The target was a DUF2958 domain-containing protein from Streptomyces.

Target sequence: MGHNRPTPVTLPNGAEWSVPADTLRTRRGHDFYPTLAQRAAIPALYGTEDIPTPEKVVHLHYFGGACMNWFVTELDPSCGLAFGWAHISDGEWGYFLLPELESISYGPGLVIERDLYWEPKPVREVPQIARVARF

Starting nanobody, numbered sequentially along the chain: QVQLVESGGGLVQAGGSLRLSCAASGSISRILAEGWYRQAPGKQRELVAAIVFNGSTKYADSVKGRFTISRDNAKNTVYLQMNSLKPGDTAVYYCNLDTSVNGIPGNYWGQGTQVTVSS

Structure prediction before any mutation:
């Protein structure tokens, strides 16, 4: 499997689904996927529908360089499908795949990283979201 | 560019059935989730049913057992089969498509189709 290609997430039409291996682990220097404790704490997909957006908790932050950020509020850890705020050029709420982010590299030195210092907090306390998003 | 075209709405008596269709066309990247939302006058838009790329489904409590979401991948079409309709199901129903390209979300909505359930 080439580390420069996105790792596909197998569709469920008779096919197996799984979270792929952390293929850029050595370049990143840390584990890409959330810990077991983090996975237990993150709501399932659609699990925050009844929570107002400013009060939704951001459990994970992923970043690439200074400008690319992904903030996770819901997660299916069996396939790595996340819901949250993606801020690359314009910020927006939506779905993204953690395996897809894991496989991205931009030039020789830039990979997407899990923010190891992230402490879970409400959206209203995340400046990158609160200053841009409409509540 | 993605275009969503809804069909199948209309007027129906309570207890009746309707099947909504949402056909997606255009430059469709990886589909991650599809769904139906509805909005009644004076209310916020709410999730009715969703289907994610791995086949898992989610339903609002108010429609469980009565509505079924399904997808035809060959036609890029998602369906909402609505049975045992109640006047409280009256709303504009919107199709939603969520995609991703290299971690960049795409979110697309149809124009809406009116469902009216008479008593």
């Amino acid at each position: 499997m080439g580390h420069n290609r996105p790792t596909p997430v197998t569709l469920p039409n008779g096919a197996e689904w799984s979270v792929p291996a952390d293929t850029l682990r050595t370049r990143r220097g840390h584990d890409f996927y959330p810990t077991l404790a983090q996975r237990a704490a993150i709501p399932a997909l659609y699990g925050t529908e009844d929570i107002p957006t400013p009060e939704k908790v951001v459990h994970l932050h992923y970043f690439g360089g200074a400008c690319m950020n992904w903030f996770v509020t819901e997660l299916d850890p069996s396939c790595g499908l996340a819901f949250g705020w993606a801020h690359i050029s314009d910020g927006e709420w939506g779905y993204f795949l953690l395996p897809e982010l894991e496989s991205i590299s931009y030039g020789p030195g830039l990979v997407i990283e899990r923010d190891l210092y992230w402490e879970p907090k409400p959206v209203r306390e995340v400046p990158q979201i609160a200053r841009v998003a409409r509540f | 560019q993605v275009q969503l075209v809804e069909s199948g709405g209309g007027l129906v008596q309570a207890g009746g059935s309707l099947r909504l269709s949402c056909a997606a066309s255009g430059s469709i990247s990886r589909i991650l989730a599809e769904g139906w939302y509805r909005q009644a006058p004076g209310k916020q838009r709410e999730l009715v049913a969703a289907i994610v790329f791995n086949g898992s489904t989610k339903y609002a409590d108010s429609v469980k057992g009565r509505f079924t979401i399904s997808r035809d991948n060959a036609k890029n079409t998602v369906y909402l089969q609505m049975n045992s309709l109640k006047p409280g199901d009256t709303a504009v129903y919107y199709c939603n498509l969520d995609t991703s390209v290299n971690g960049i979300p795409g979110n697309y909505w149809g124009q809406g189709t009116q469902v009216t359930v008479s008593s």

All structures and binding outcomes described here were computed, not measured.

The first trial changed the binder's Phe53 to Ala, Lys58 to Leu, Asp98 to Ile and Gly103 to Val. This variant was predicted to bind much more weakly than the starting design, which remained the reference, the best design so far. Originally, Phe53 lay against target Cys79, Leu81 and Leu97, Lys58 against Tyr46, and Asp98 against Tyr95, while the Gly103 backbone hydrogen-bonded to target Trp70 and Glu100. The variant could not be placed reliably, and no single mutation could be blamed.

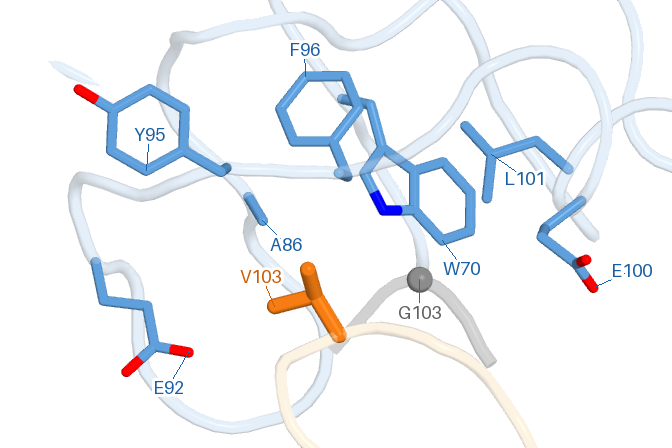
Gly103 to Val near target Trp70, Glu100 and Leu101, with the old side chain gray, the new one orange and target residues blue. The close-ups each come from a single predicted structure, whose polar contacts are dashed; the discussion ignores those that don't recur across predictions.

With Asn102 changed to Leu in the binder's CDR3, predicted binding was weaker than for the reference. Both residues hydrogen-bonded to target Glu100 through the backbone, so the contacts did not explain the loss.

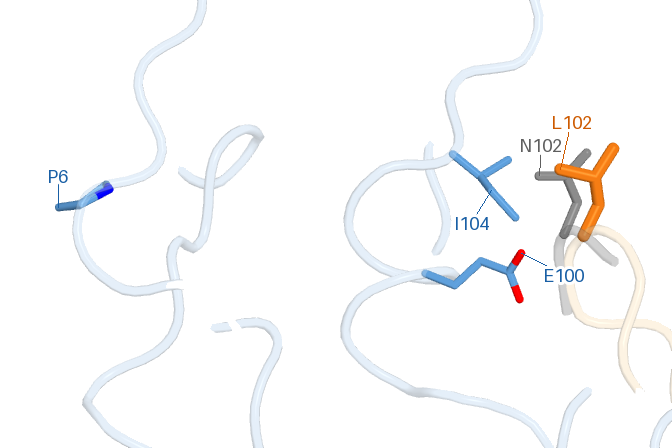
Asn102 to Leu near target Pro6, Glu100 and Ile104.

When the binder acquired Leu32 to Met and Gly103 to Ala, the modelled complex was about as stable as before, and the reference stood. In CDR1, Met32 still met target Leu81 and Tyr95 but traded Phe96 for Leu97. Ala103 kept the backbone bond to target Trp70 and nestled against Trp70 and Leu101, while both it and binder Ser100 lost their bonds to target Glu100. The added packing may have offset the lost hydrogen bonds.

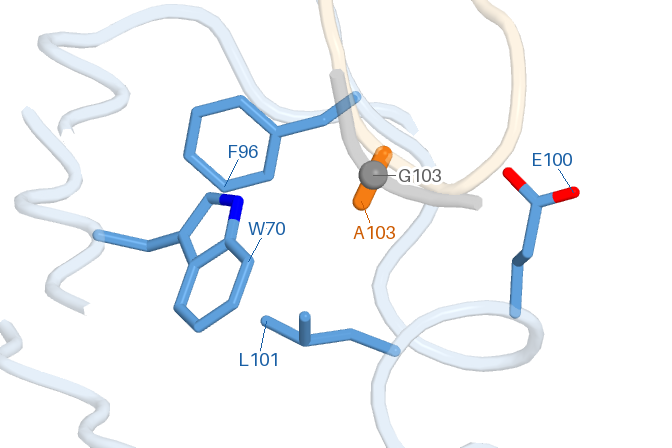
Gly103 to Ala near target Trp70, Glu100 and Leu101.

Changing Ser100 to Tyr in CDR3 gave a binder expected to bind far worse. The serine had hydrogen-bonded to target Glu100, and the variant had no dependable pose. Tyrosine also carries a hydroxyl, but its ring probably held that group too far out to substitute.

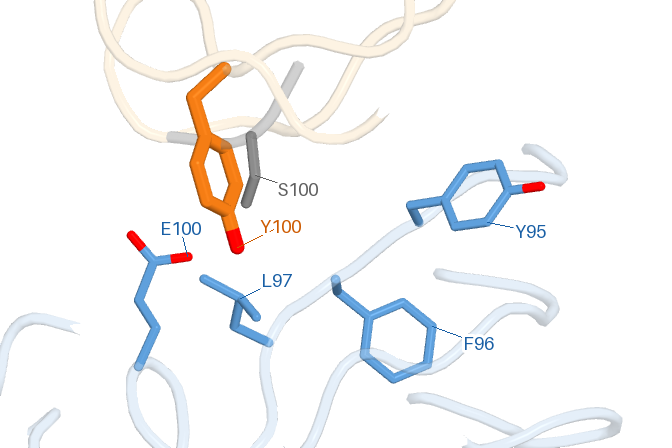
Ser100 to Tyr, overlaid on the reference pose, near target Tyr95, Leu97 and Glu100.

With Arg30 to Asn in CDR1 and Phe53 to Gly in CDR2, the binder appeared in the prediction to bind less tightly. Arg30 had only grazed target Leu97 and Glu100, whereas Phe53 had covered Cys79, Leu81 and Leu97. The new pose was uncertain. Stripping that hydrophobic cover was a plausible cost, though it was not tested alone.

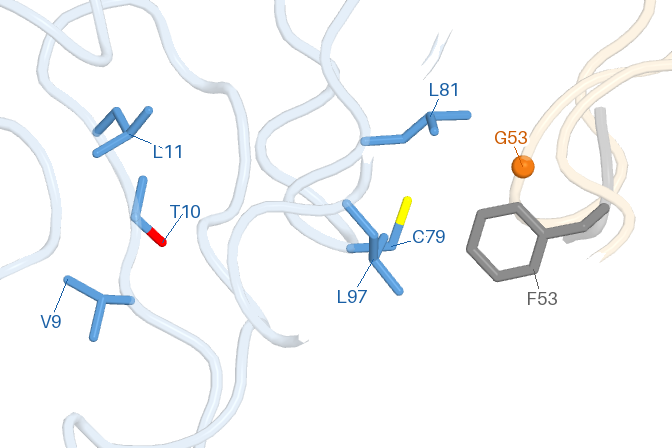
Phe53 to Gly near target Cys79, Leu81 and Leu97.

Once binder Ser100 was changed to Asp, predicted binding was far looser, with no trustworthy placement. A hydroxyl that could donate a hydrogen bond to target Glu100 had become a carboxylate likely to repel it.

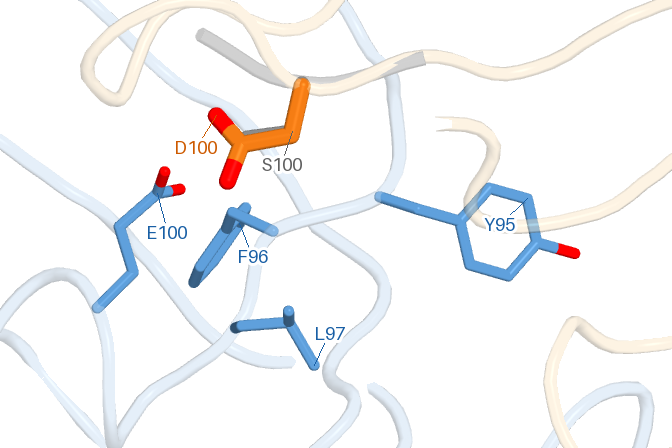
Ser100 to Asp, overlaid on the reference pose, near target Tyr95, Leu97 and Glu100.

The next trial combined Val52 to Trp, Asn54 to Trp and Gly55 to Ala in CDR2 with Pro105 to His in CDR3. The variant was computed to bind much more weakly. Val52 had contacted target Leu81, Asn54 had brushed Asp76 and Cys79, and Gly55 had no steady partner. Pro105 had rested on target Ala86, Glu92 and Gly94. No clear pose emerged, perhaps because the larger side chains crowded the interface.

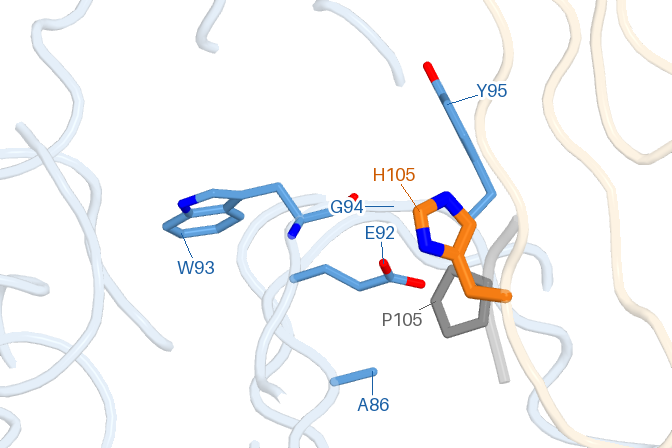
Pro105 to His, overlaid on the reference pose, near target Ala86, Glu92 and Gly94.

With binder Gly103 changed to Asp, modelled binding was far weaker than for the reference, and the pose was unresolved. Glycine's backbone bonds to target Trp70 and Glu100 had brought it close to an acidic side chain. Alanine had been tolerated in a paired trial, but aspartate probably added too much bulk and the wrong charge.

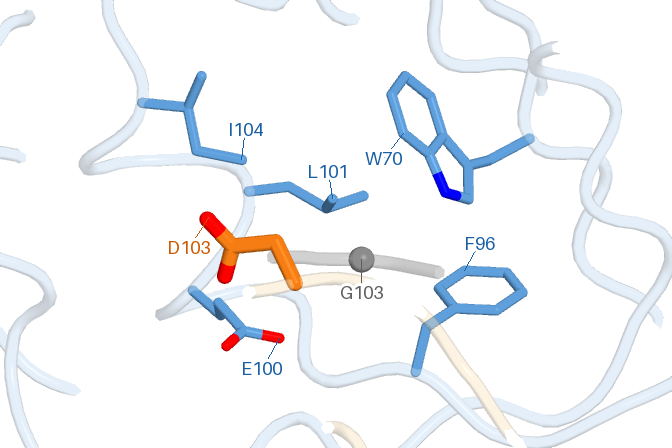
Gly103 to Asp, overlaid on the reference pose, near target Trp70, Glu100 and Leu101.

When the binder took Lys58 to His in CDR2, the predicted complex was more stable, and this variant became the reference. Both side chains lay against target Tyr46. A compact ring may have matched the tyrosine better than a flexible, charged chain did.

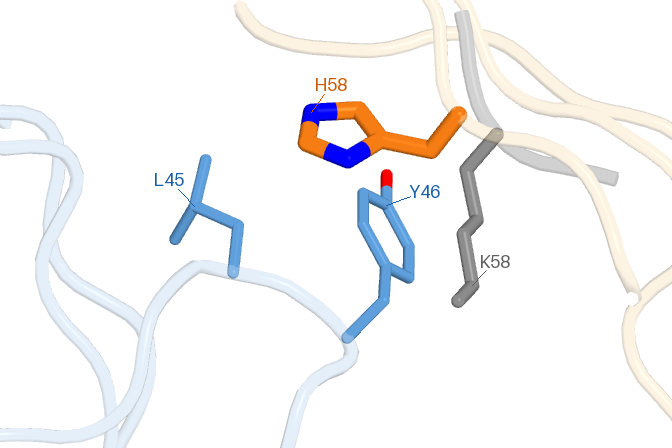
Lys58 to His near target Leu45 and Tyr46.

Pairing Leu32 to Ile with Pro105 to Gly gave a binder expected to bind far worse, with no credible pose. Leu32 had sat against target Leu81, Tyr95 and Phe96, and Pro105 against Ala86, Glu92 and Gly94. Isoleucine branches closer to the backbone, and glycine gives up proline's packing surface and rigidity. Either could have been responsible.

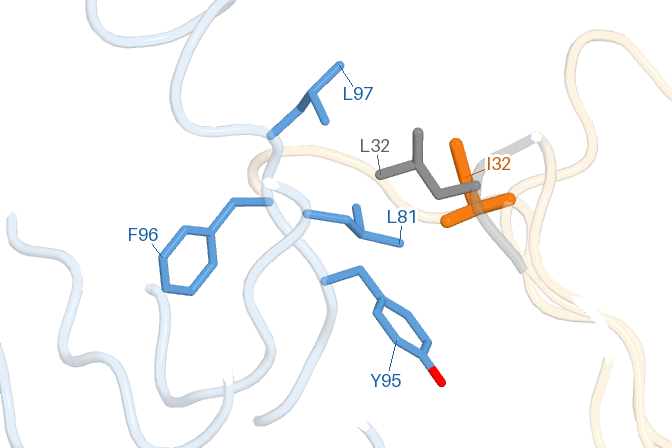
Leu32 to Ile near target Leu81, Tyr95 and Phe96.

With His58 changed to Arg, the binder was modelled as binding less tightly. Arginine still reached target Tyr46, so no contact was lost. Like the lysine comparison, this suggested that the site preferred a ring to a long, positively charged chain.

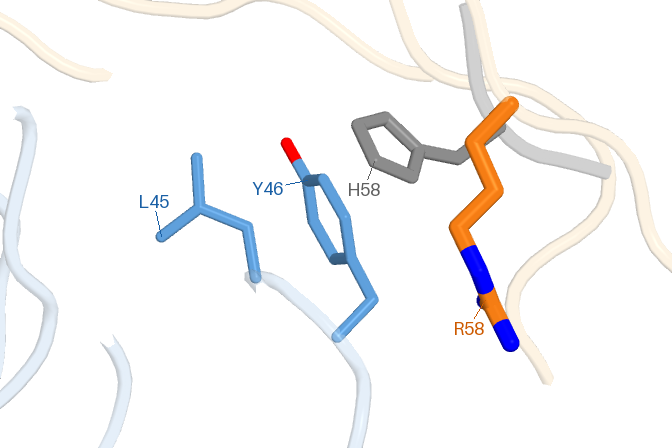
His58 to Arg near target Leu45 and Tyr46.

Once Val52 to Ile and Asp98 to Asn were introduced, the binder was predicted to bind more tightly, and both were carried into the new reference. Ile52 kept target Leu81 and also reached Leu45, extending the hydrophobic contact. In CDR3, Asn98 lay against target Tyr95 as aspartate had, but without the charge. Their contributions were not separated.

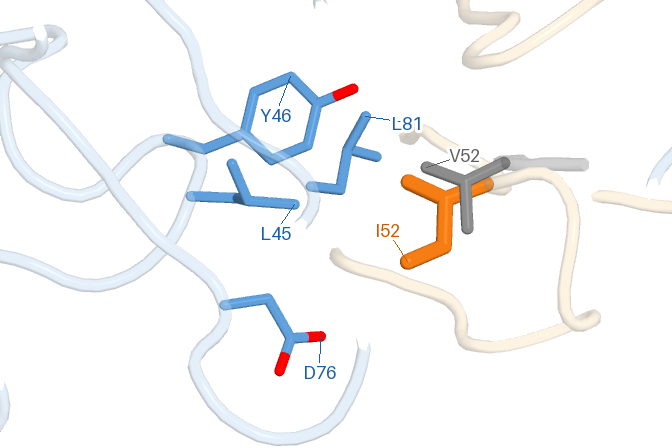
Val52 to Ile near target Leu45 and Leu81.

A trial of Arg30 to Ile, Phe53 to Ile, Thr99 to Ser and Ser100 to Thr gave a variant computed to bind more weakly. In the current reference, Arg30 formed a salt bridge with target Glu100, whereas Ile30 had no steady contact. Ile53 merely skimmed target Cys79, giving up phenylalanine's packing there and against Leu81 and Leu97. Position 99 stayed at the fringe of target Tyr95, and Thr100 kept the bond to Glu100. Binder Asn54 gained a hydrogen bond to target Ser78, apparently not enough to compensate.

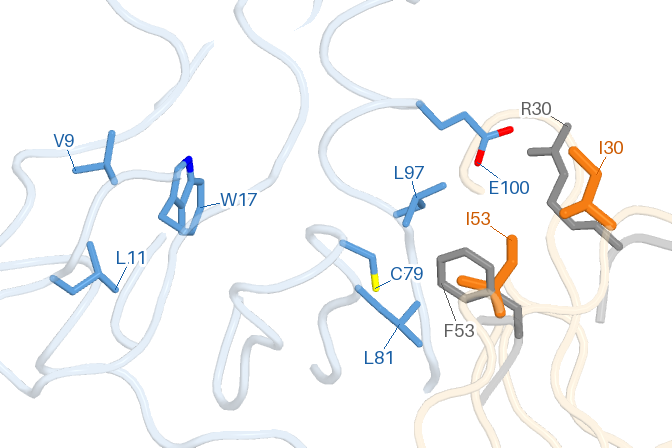
Phe53 to Ile and Arg30 to Ile near target Cys79, Leu81, Leu97 and Glu100.

With Arg30 to Ser, His58 to Lys, Asn98 to Asp and Ser100 to Thr in place, predicted binding was far weaker than for the reference. No reliable pose remained to show the fate of the contacts with target Tyr46, Tyr95 and Glu100. Serine could not replace the Arg30 salt bridge, and the mutations at 58 and 98 reversed accepted changes, so several costs may have accumulated.

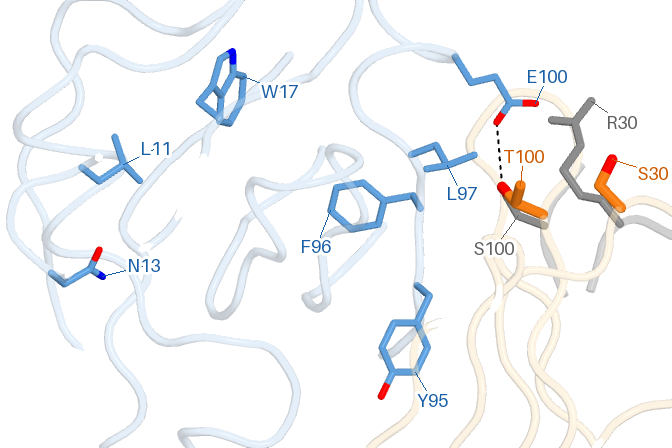
Ser100 to Thr and Arg30 to Ser near target Tyr95, Leu97 and Glu100.

When the binder acquired Arg30 to Ile, Ala33 to Val, Phe53 to Ile and His58 to Phe, the modelled complex was more stable, and all four entered the reference. Phe58 contacted target Leu45 as well as Tyr46, and Val33 offered Tyr95 a larger hydrophobic side chain than alanine had. Ile53 retained only target Leu97, while binder Asn54 bonded to Ser78 and settled against Cys79. Ile30 gave up the salt bridge to target Glu100, and framework Leu47 lost a contact with target Glu49. Since Ile30 and Ile53 had also appeared in a weaker variant, Val33, Phe58 or the retained Thr99 and Ser100 probably made the difference.

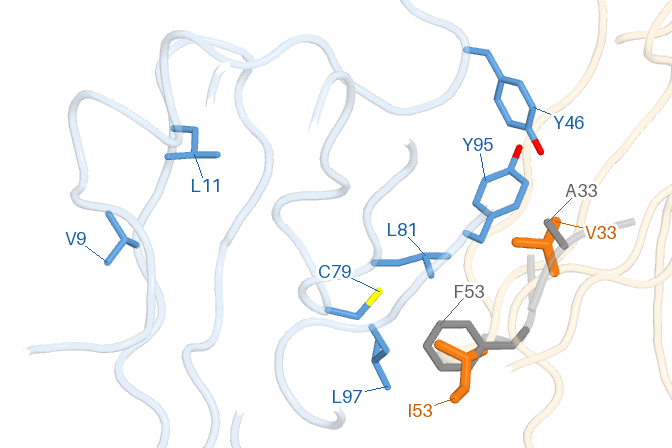
Phe53 to Ile and Ala33 to Val near target Leu81, Tyr95 and Leu97.

On this background, Gly103 to Asp gave a binder expected to bind far worse. Position 103 lost its backbone bond to target Trp70 and all steady contact. The damage spread: binder Asn102 lost its bond to target Glu100, Ile104 left target Ile88, and Leu32 left target Phe96. This suggested that aspartate displaced part of CDR3.

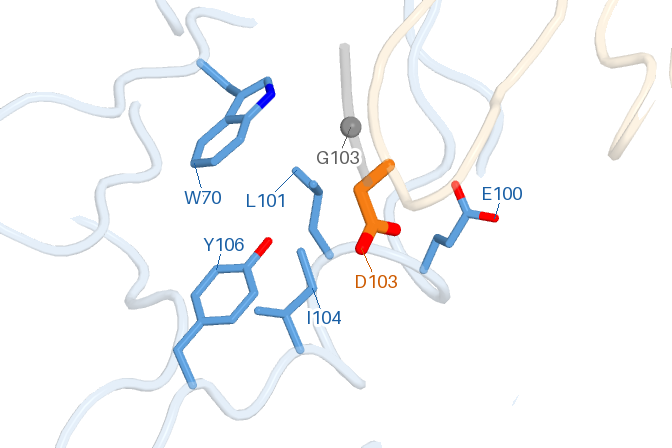
Gly103 to Asp near target Trp70, Glu100 and Leu101.

With Asn54 to Val and Thr99 to Ala, the binder appeared in the prediction to bind much less tightly and could not be positioned with confidence. Asn54 had bonded to target Ser78 and lain against Cys79, while Thr99 had only brushed Tyr95. Valine's lack of a polar group was a likely cost, although Thr99 might have helped shape its loop.

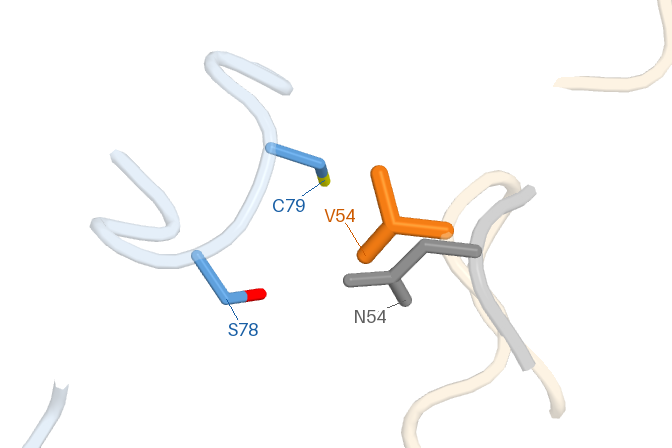
Asn54 to Val, overlaid on the reference pose, near target Ser78 and Cys79.

The best design overall carried Ile30, Val33, Ile52, Ile53, Phe58 and Asn98. It had a confidently modelled interface and was predicted to bind far better than the start.

Final sequence: QVQLVESGGGLVQAGGSLRLSCAASGSISIILVEGWYRQAPGKQRELVAAIIINGSTFYADSVKGRFTISRDNAKNTVYLQMNSLKPGDTAVYYCNLNTSVNGIPGNYWGQGTQVTVSS

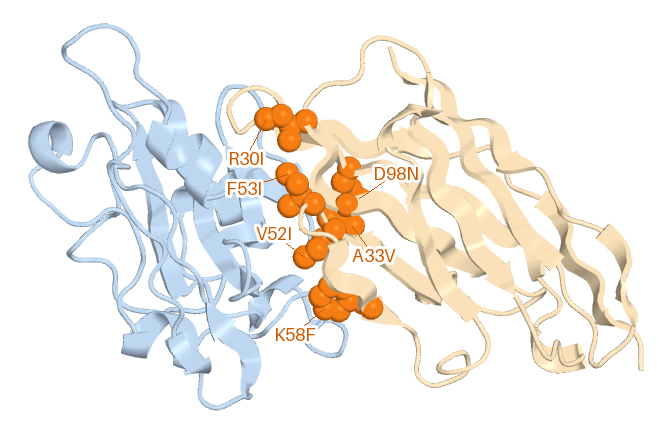
The final complex, with the target pale blue, the binder pale orange and side chains that differ from the start as orange spheres.

The predictions favored hydrophobic cover for the target's exposed nonpolar residues. Target Leu45 and Tyr46 suited a ring at binder position 58, rather than lysine or arginine, with Leu47 and Ala50 also meeting Tyr46. Target Leu81, Tyr95, Phe96 and Leu97 were covered between them by binder Leu32, Val33, Ile52, Ile53 and neutral Asn98, although several of these choices were tested only in combination. Binder Asn54 supplied a polar partner for target Ser78.

In CDR3, the predictions favored keeping a small hydroxyl at position 100 and asparagine at 102 for target Glu100, and glycine, or possibly alanine, at 103 beside target Trp70. Binder Ile104 covered target Ile88, and Pro105 fitted against Ala86, Glu92 and Gly94. The Arg30 salt bridge was dispensable in the final combination. The clearest things to avoid were aspartate at binder position 100 or 103, tyrosine at 100 and leucine at 102. Variants that truncated Phe53 to alanine or glycine, or replaced Asn54 or Pro105, were also predicted to bind worse, though always alongside other mutations.